# Designing a nanobody against Elongin-B

The target is the ubiquitin-like domain of rat Elongin-B: MDVFLMIRRHKTTIFTDAKESSTVFELKRIVEGILKRPPEEQRLYKDDQLLDDGKTLGECGFTSQTARPQAPATVGLAF

The starting nanobody, numbered sequentially rather than by an antibody scheme: EVQLLESGGGEVQPGGSLRLSCAASGFTVSSYAMSWYRQAPGKQREWVSTILSSGATKYAESVKGRFTISRDNAKNTLYLQMSSLRAEDTAVYYCARSEFGNAVALNGDGMVWGQGTLVTVKP

Co-folded model of the target and the binder:
Amino acid sequence: MDVFLMIRRHKTTIFTDAKESSTVFELKRIVEGILKRPPEEQRLYKDDQLLDDGKTLGECGFTSQTARPQAPATVGLAF
Amino acid sequence: EVQLLESGGGEVQPGGSLRLSCAASGFTVSSYAMSWYRQAPGKQREWVSTILSSGATKYAESVKGRFTISRDNAKNTLYLQMSSLRAEDTAVYYCARSEFGNAVALNGDGMVWGQGTLVTVKP
């Protein structure tokens, strides 16, 4: 199942989809391609909760029901 | 060689409609996030809409309900159907492909750009 995400840091916004079964680490690889920072320099958040690299997006609470294309879920990003 | 060729711009009255086209070559439009941006005179280029490879769409709030992004995969062409046009929609419109596959930095970083097509909304 696809989830739709807005990954946000300061004025930067990345819009993408991912599989609910993909991992937080895989999402960090997408961010790396865009912002040129390796996954070990990234912290991803749902609300204020730090997301673990090994968890799936579904395990973090991102579902196809709540992370929809026109209403994507927000993922916080810090370096 | 990746190329994006916009067309369909022109002059239109307020409340009018236009359809912009972007003929793509050198890649398959359905494999990438494709976007429209616009730049009014003296302003920064702004994001208008994106279609992801899945077919999912998102719009800037200023155009939501008035503009529709779509594609024709057989023709390898991206479209922007614009309706209820207003003076503030006057801008050069750019077709863009993300260099990052199915992810888009909304500020326009990492895009392959077309040449632009001018839309002028005049009374």

Every structure and binding outcome here comes from prediction, and none has been measured.

1. The first variant, L52K with F100K, is predicted to be a large step back from the starting design. Originally, L52 in the binder's CDR2 loop rests on the target's F4, F15 and D17, while F100 in CDR3 covers target G33 and I34. The variant cannot be placed with confidence. Putting charges on two largely nonpolar patches is a plausible cause, and the start remains the working design.

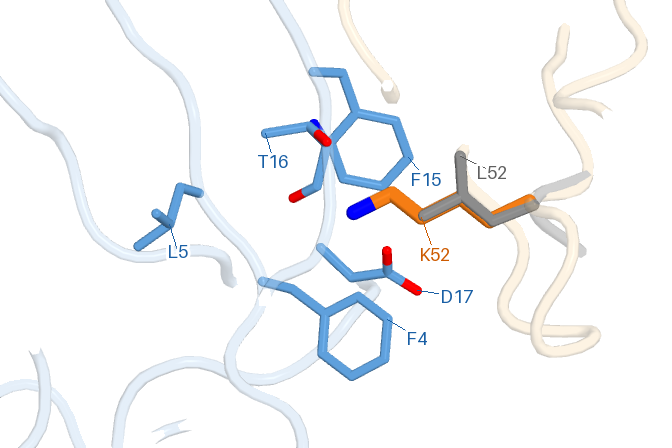
L52K overlaid on the earlier design's pose near target F4, F15 and D17, with the old side chain gray, the new one orange and target residues blue. The close-ups each come from a single predicted structure, whose polar contacts are dashed; the text counts only contacts that most of the models share.

2. For K58F with F100G, the predicted result is a loss relative to the working design. Binder position 58 keeps target F15 but trades M6 and P72 for P69, and glycine at 100 only grazes target I34. Target F15 also changes partners, from binder T50 and L52 to W47 and L106. Either the missing ring at 100 or this reshuffling could be responsible.

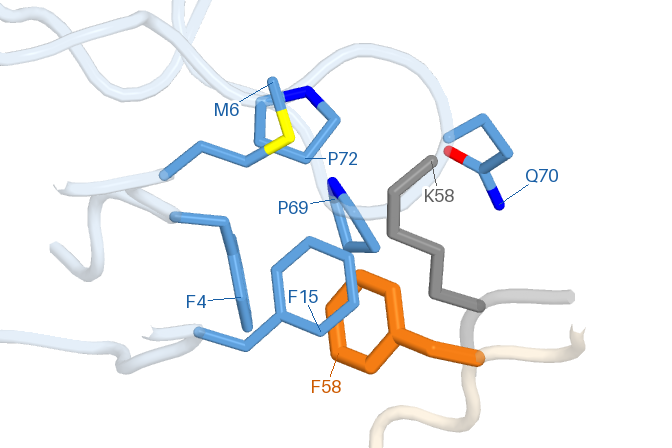
K58F beside target M6, F15, P69 and P72.

3. Relative to the working design, A105K with N107D makes the predicted interaction stronger. The alanine hardly reaches target T13, I14 and I34, whereas lysine lies against I34 and L35, probably using its long hydrocarbon stem. Binder position 107 has no lasting contact before or after, though it may still contribute. Binder L52 gains target T16, and F100 leaves target G33. Both mutations carry forward.

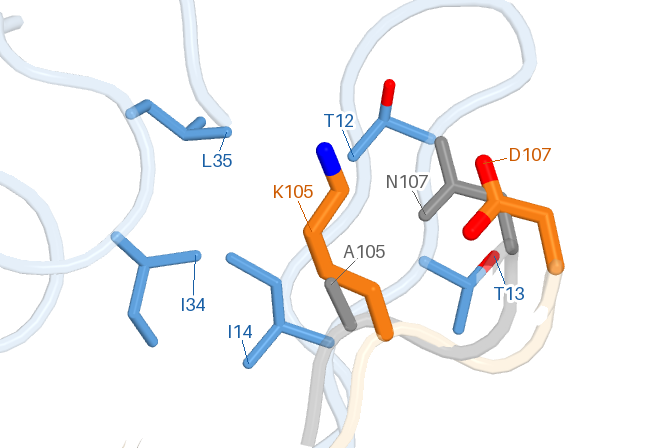
A105K and N107D with target T13, I14, I34 and L35.

4. With L52T and F100M, the binder is expected to underperform the working design. Leucine spans target F4, F15, T16 and D17, but the shorter threonine only brushes F4 and F15. Binder N102 also loses its backbone hydrogen bond to target T16. Methionine still reaches target I34, so the contacts point toward position 52 without proving it.

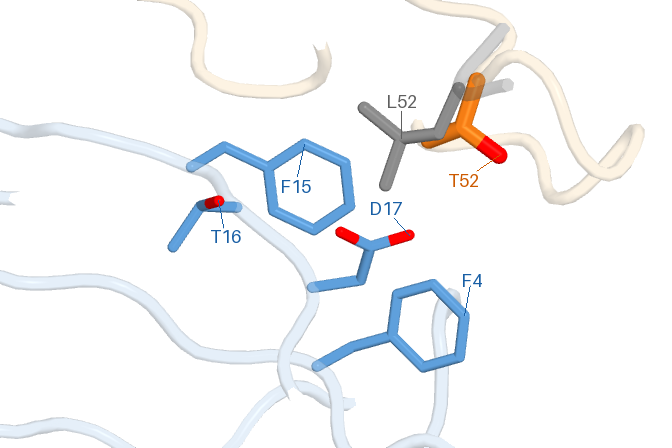
L52T facing target F4, F15, T16 and D17.

5. F100L with K105V likely disfavors complex formation, and by a wide margin. Leucine keeps the contact with target I34. Valine gives up lysine's packing on target I34 and L35, and merely skims T12, T13, I14 and I34. These helix residues are hydrophobic, but a short, branched side chain seems to lack the reach to use them.

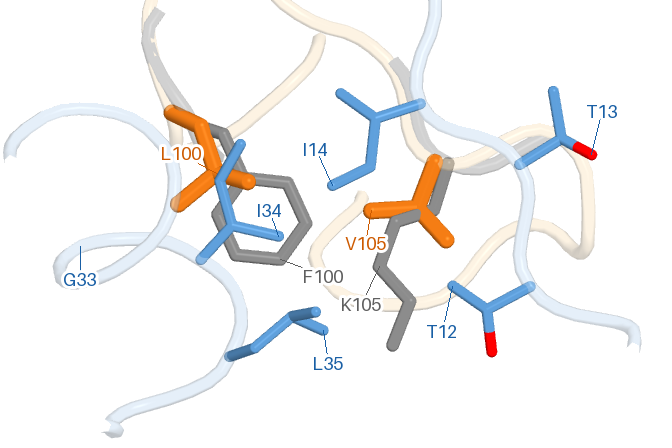
K105V and F100L near target I14, G33, I34 and L35.

6. Next, S54M with K105M is a predicted regression from the working design. Binder position 54 swaps a hydrogen bond to target D17 for packing on D2 and F4, while binder L52 loses that same F4. Methionine at 105 preserves the contacts with target I34 and L35. The cost may lie in the missing hydrogen bond, the missing positive charge or both.

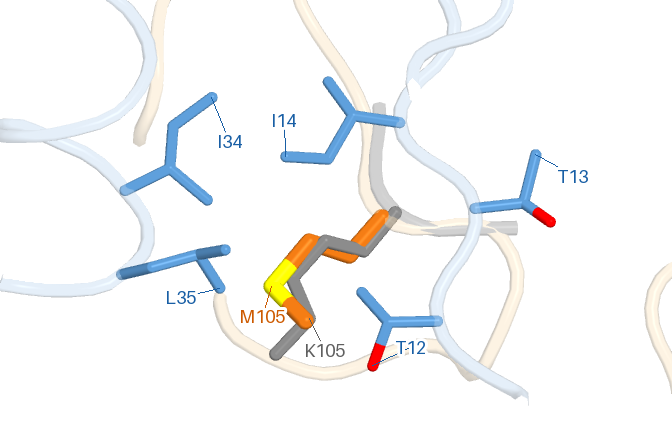
K105M alongside target I14, I34 and L35.

7. For F100V with N102D, modelled binding falls far below the working design. Binder N102 hydrogen bonds to target D17, and aspartate instead puts one negative charge beside another, although the backbone bond to target T16 survives. Valine touches target G33 and I34, binder A103 gains target I34, and binder T50 loses target F15. Charge repulsion is the most natural explanation, though it is not tested alone.

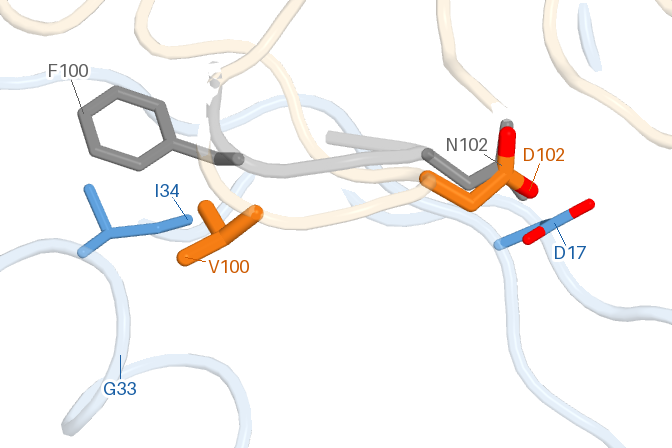
N102D and F100V with target D17, G33 and I34.

8. Compared with the working design, S54W, K58Q and Y59M together weaken the predicted interaction. Glutamine keeps the packing on target M6, F15 and P72 and bonds to the backbone of Q70, and binder K105 picks up target T12. However, tryptophan loses serine's hydrogen bond to target D17, and position 59 loses its backbone bond to target Q70. Those losses appear to outweigh the gains.

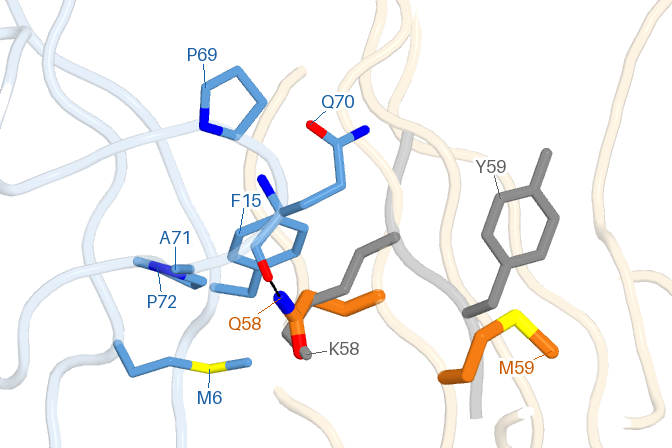
K58Q and Y59M near target M6, F15, Q70 and P72.

9. Carrying T50K, L52I and A56Y, the binder is predicted to fall well short of the working design. Lysine still meets target F15, and tyrosine still meets target F4 and P69, but isoleucine retains only F4 among leucine's partners. The hydrogen bonds from binder S54 to target D17 and from binder N102 to target T16 also disappear. Added bulk and altered branching may unseat CDR2.

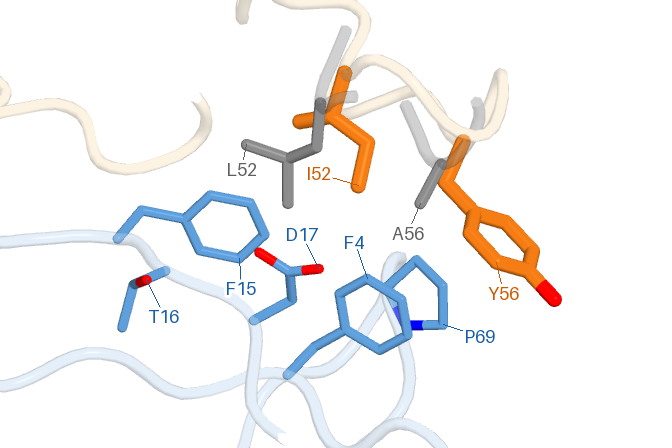
L52I and A56Y against target F4, F15, D17 and P69.

10. T57Y with N102F likely makes complex formation less favorable. Tyrosine turns a glancing contact with target Q70 into packing, and phenylalanine finds target I30. In exchange, position 102 gives up its hydrogen bonds to target T16 and D17. New nonpolar contact seems a poor substitute for those well-matched polar partners.

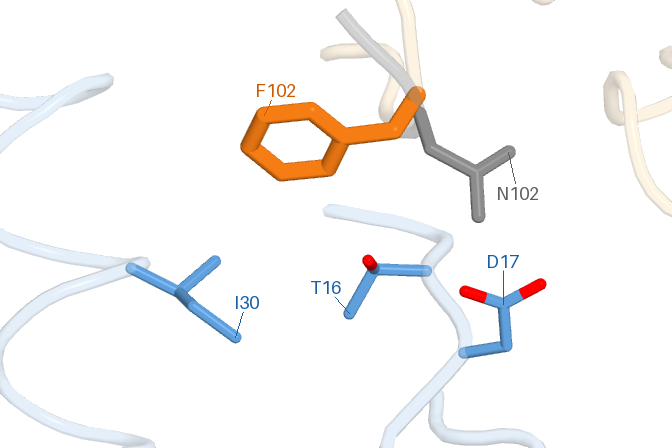
N102F among target T16, D17 and I30.

11. The pairing of A56L and N102W comes out as a major predicted setback. In the working design, the small A56 sits against target F4 and P69, and N102 bonds to target T16 and D17. No reliable pose emerges for the variant, so its contacts are unknown. Crowding and the loss of asparagine's amide are reasonable suspects.

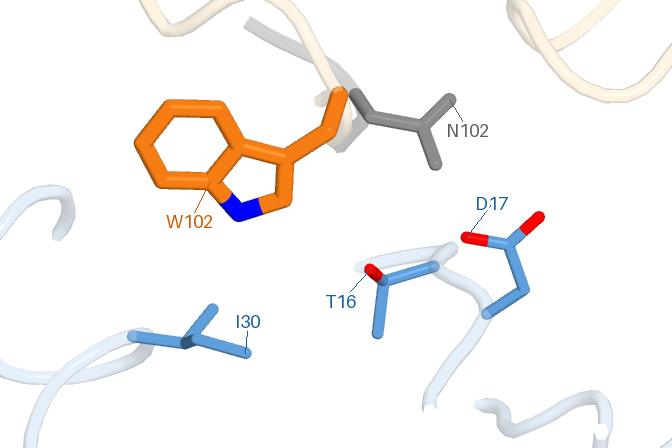
N102W with target T16, D17 and I30.

12. For S54N with K105A, computed binding shows a loss against the working design. Asparagine keeps the hydrogen bond to target D17 and adds one to D2. Alanine, though, withdraws from target L35 and only grazes T13, I14 and I34, while binder L52 loses target T16. With binder D107 still present, this suggests that the long side chain at 105 matters to the gain in variant 3.

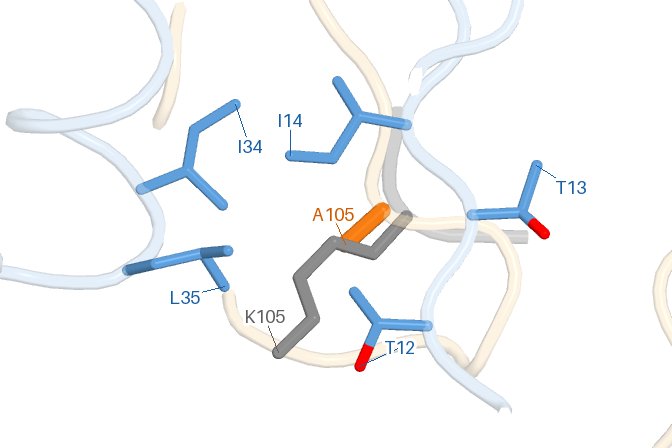
K105A opposite target T13, I14, I34 and L35.

13. Relative to the working design, S54F with L106Y makes the predicted interaction much weaker. Binder S54 normally bonds to target D17, and L106 both packs on target T13 and pairs with its backbone. The variant's placement is too uncertain to read. The larger rings may fit poorly, and phenylalanine cannot replace serine's hydrogen bond.

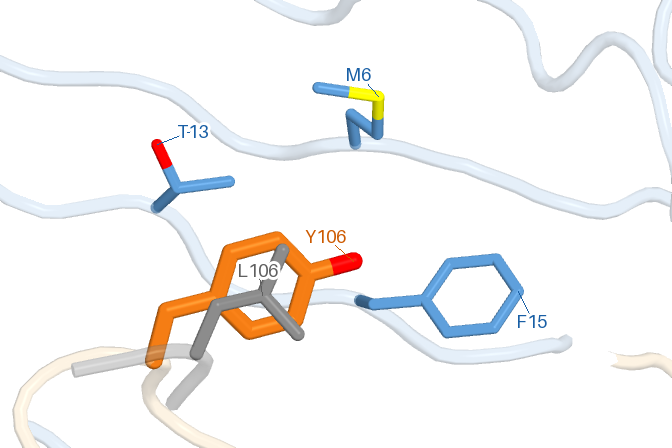
L106Y beside target M6, T13 and F15.

14. With S54Y and T57I, the binder is expected to do far worse than the working design. Tyrosine loses the hydrogen bond to target D17 and makes only faint contact there and at D2, while binder L52 slips off target F4. Position 57 stays marginal with either residue. A large ring again seems ill suited to the acidic spot facing position 54.

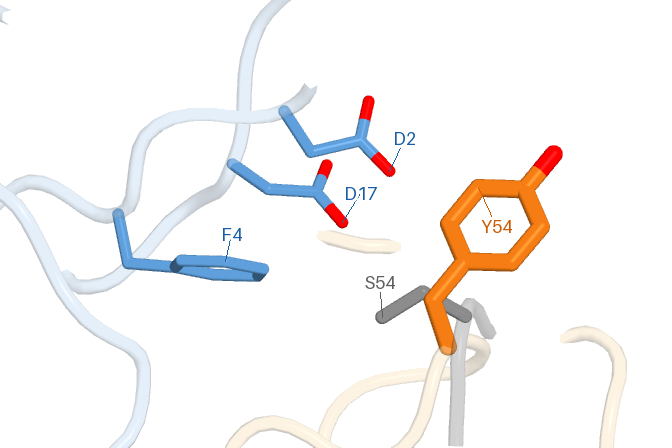
S54Y near target D2, F4 and D17.

15. K58N with F100Y likely favors complex formation over the working design. Lysine spreads across target M6, F15, Q70 and P72, whereas asparagine keeps F15 and hydrogen bonds to the backbone of P69. Binder L106 now packs on target M6, and tyrosine at 100 holds target I34 as before. The new bond and repacking may explain the gain, though neither mutation is isolated. Both join the working design.

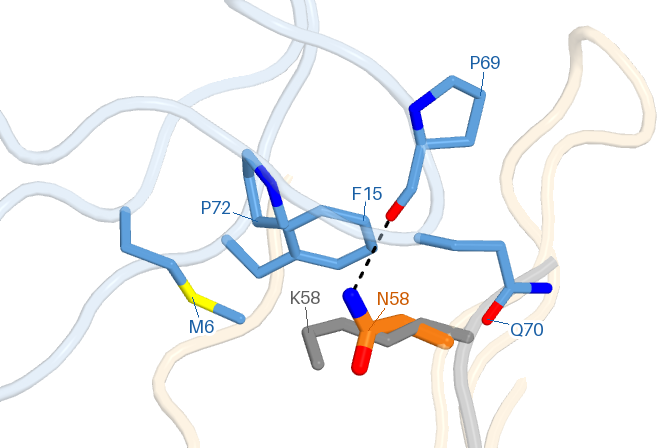
K58N with target M6, F15, P69, Q70 and P72.

16. The combination of A56G, Y100F and K105R is a predicted improvement on the working design. Glycine loosens the contact with target F4 and P69, phenylalanine keeps target I34, and arginine holds target I34 and L35 while dropping T12. Binder Y59 now packs on target Q70, and binder V104 on target F15. Perhaps glycine lets the loops settle better, but the credit cannot be divided. All three mutations are kept.

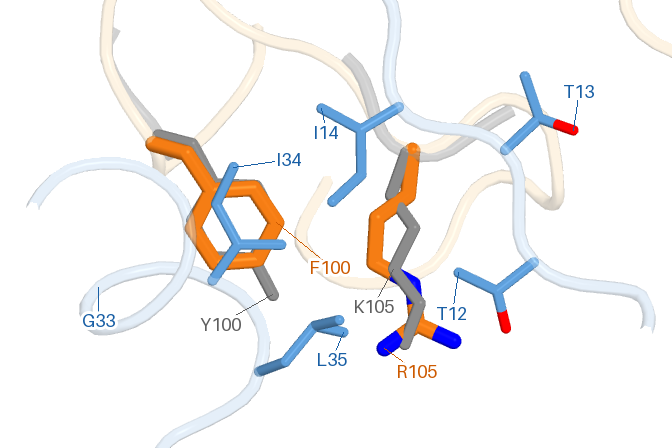
K105R and Y100F against target T12, G33, I34 and L35.

17. For S54Q with F100E, the predicted result is a steep loss in binding. Glutamine touches target D17 without serine's hydrogen bond. Glutamate lies on target G33 and I34, where shielding its charge from water is probably costly. A new hydrogen bond from binder T57 to target Q70 does not appear to compensate.

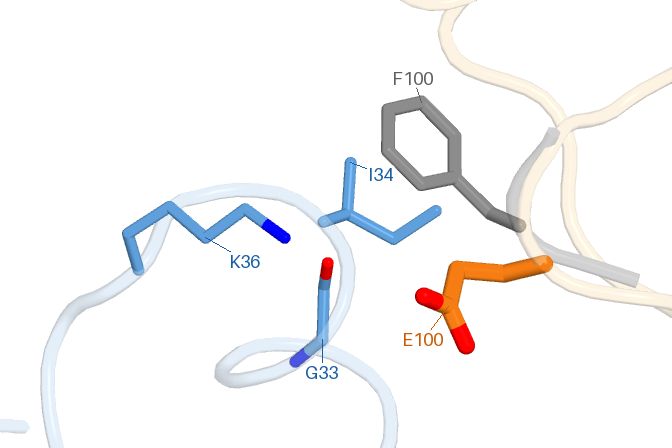
F100E near target G33, I34 and K36.

18. Against the working design, Y59Q with R105Y weakens the modelled interaction. Glutamine replaces packing on target Q70 with a hydrogen bond, and binder T57 also bonds to that residue. Tyrosine at 105 keeps target I34 and L35 and adds T12 and I14. The interface looks richer, so the contacts do not explain this result.

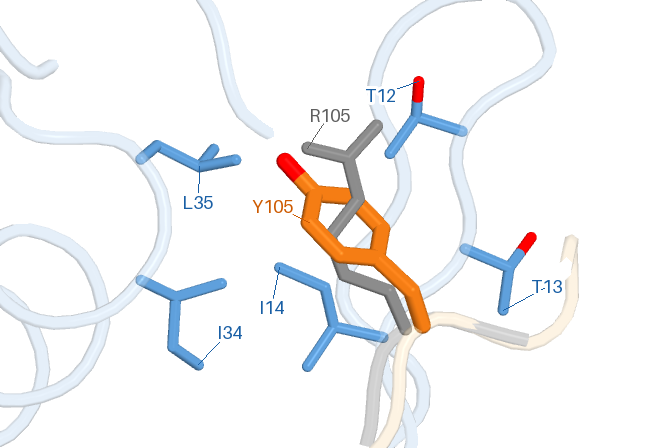
R105Y alongside target T12, I14, I34 and L35.

19. With F100Y and L106H, the binder is predicted to trail the working design. Tyrosine keeps target I34, and histidine preserves both the packing on target M6 and T13 and the backbone bond to T13. Binder V104 loses its packing on target F15, while binder T57 gains hydrogen bonds to target Q70. Since Y100 is tolerated in variant 15, the more polar histidine is a plausible culprit.

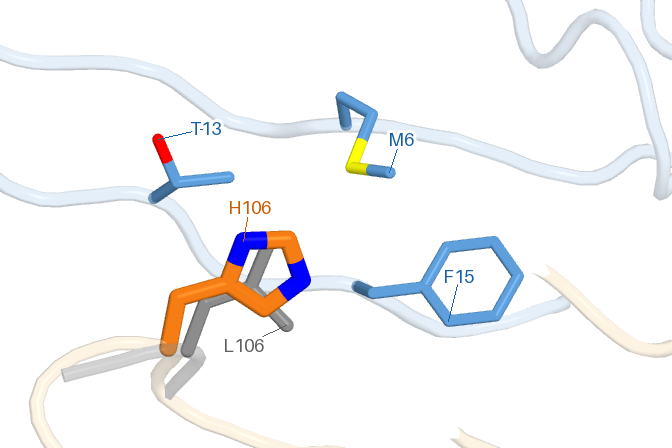
L106H facing target M6, T13 and F15.

The best design overall is variant 16, which is predicted to bind far better than the start and differs from it by A56G, K58N, A105R and N107D: EVQLLESGGGEVQPGGSLRLSCAASGFTVSSYAMSWYRQAPGKQREWVSTILSSGGTNYAESVKGRFTISRDNAKNTLYLQMSSLRAEDTAVYYCARSEFGNAVRLDGDGMVWGQGTLVTVKP

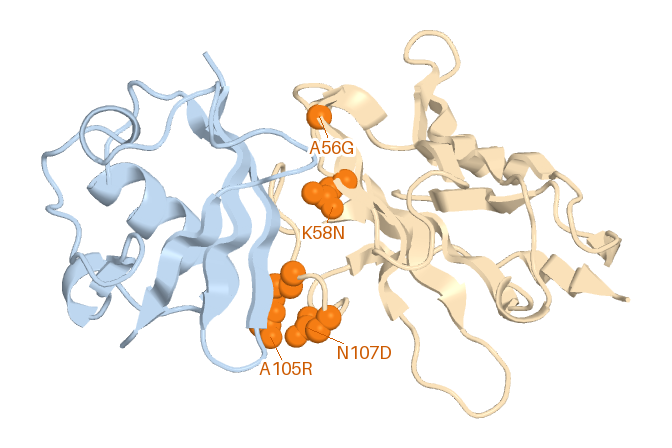
The final complex, with the target pale blue, the binder pale orange and the side chains that differ from the start as orange spheres.

The predictions favor a binder that covers this target's nonpolar strand surface while satisfying the polar groups along its edge. In the confidently modelled final interface, the backbones of binder V104 and L106 pair with target F15 and T13. Leucine is the preferred side chain at 106, against target M6 and T13, and at 52, across target F4 and F15. Binder T50 and N58 also cover target F15, with the asparagine bonding to the backbone of target P69, and binder Y59 rests on target Q70.

Around target D17, the models prefer small, neutral hydrogen bonders, namely binder S54 and N102. At the target helix, they prefer an aromatic ring at binder position 100 against I34, and a long, positively charged side chain at 105 reaching I34 and L35. Binder position 56 appears best kept small.

Because every variant combines mutations, these preferences are inferences. They argue against charge at binder positions 52 and 100, an acid facing target D17, bulky residues at 54 and 102, and short ones at 105. Extra contacts alone are no promise of better predicted binding.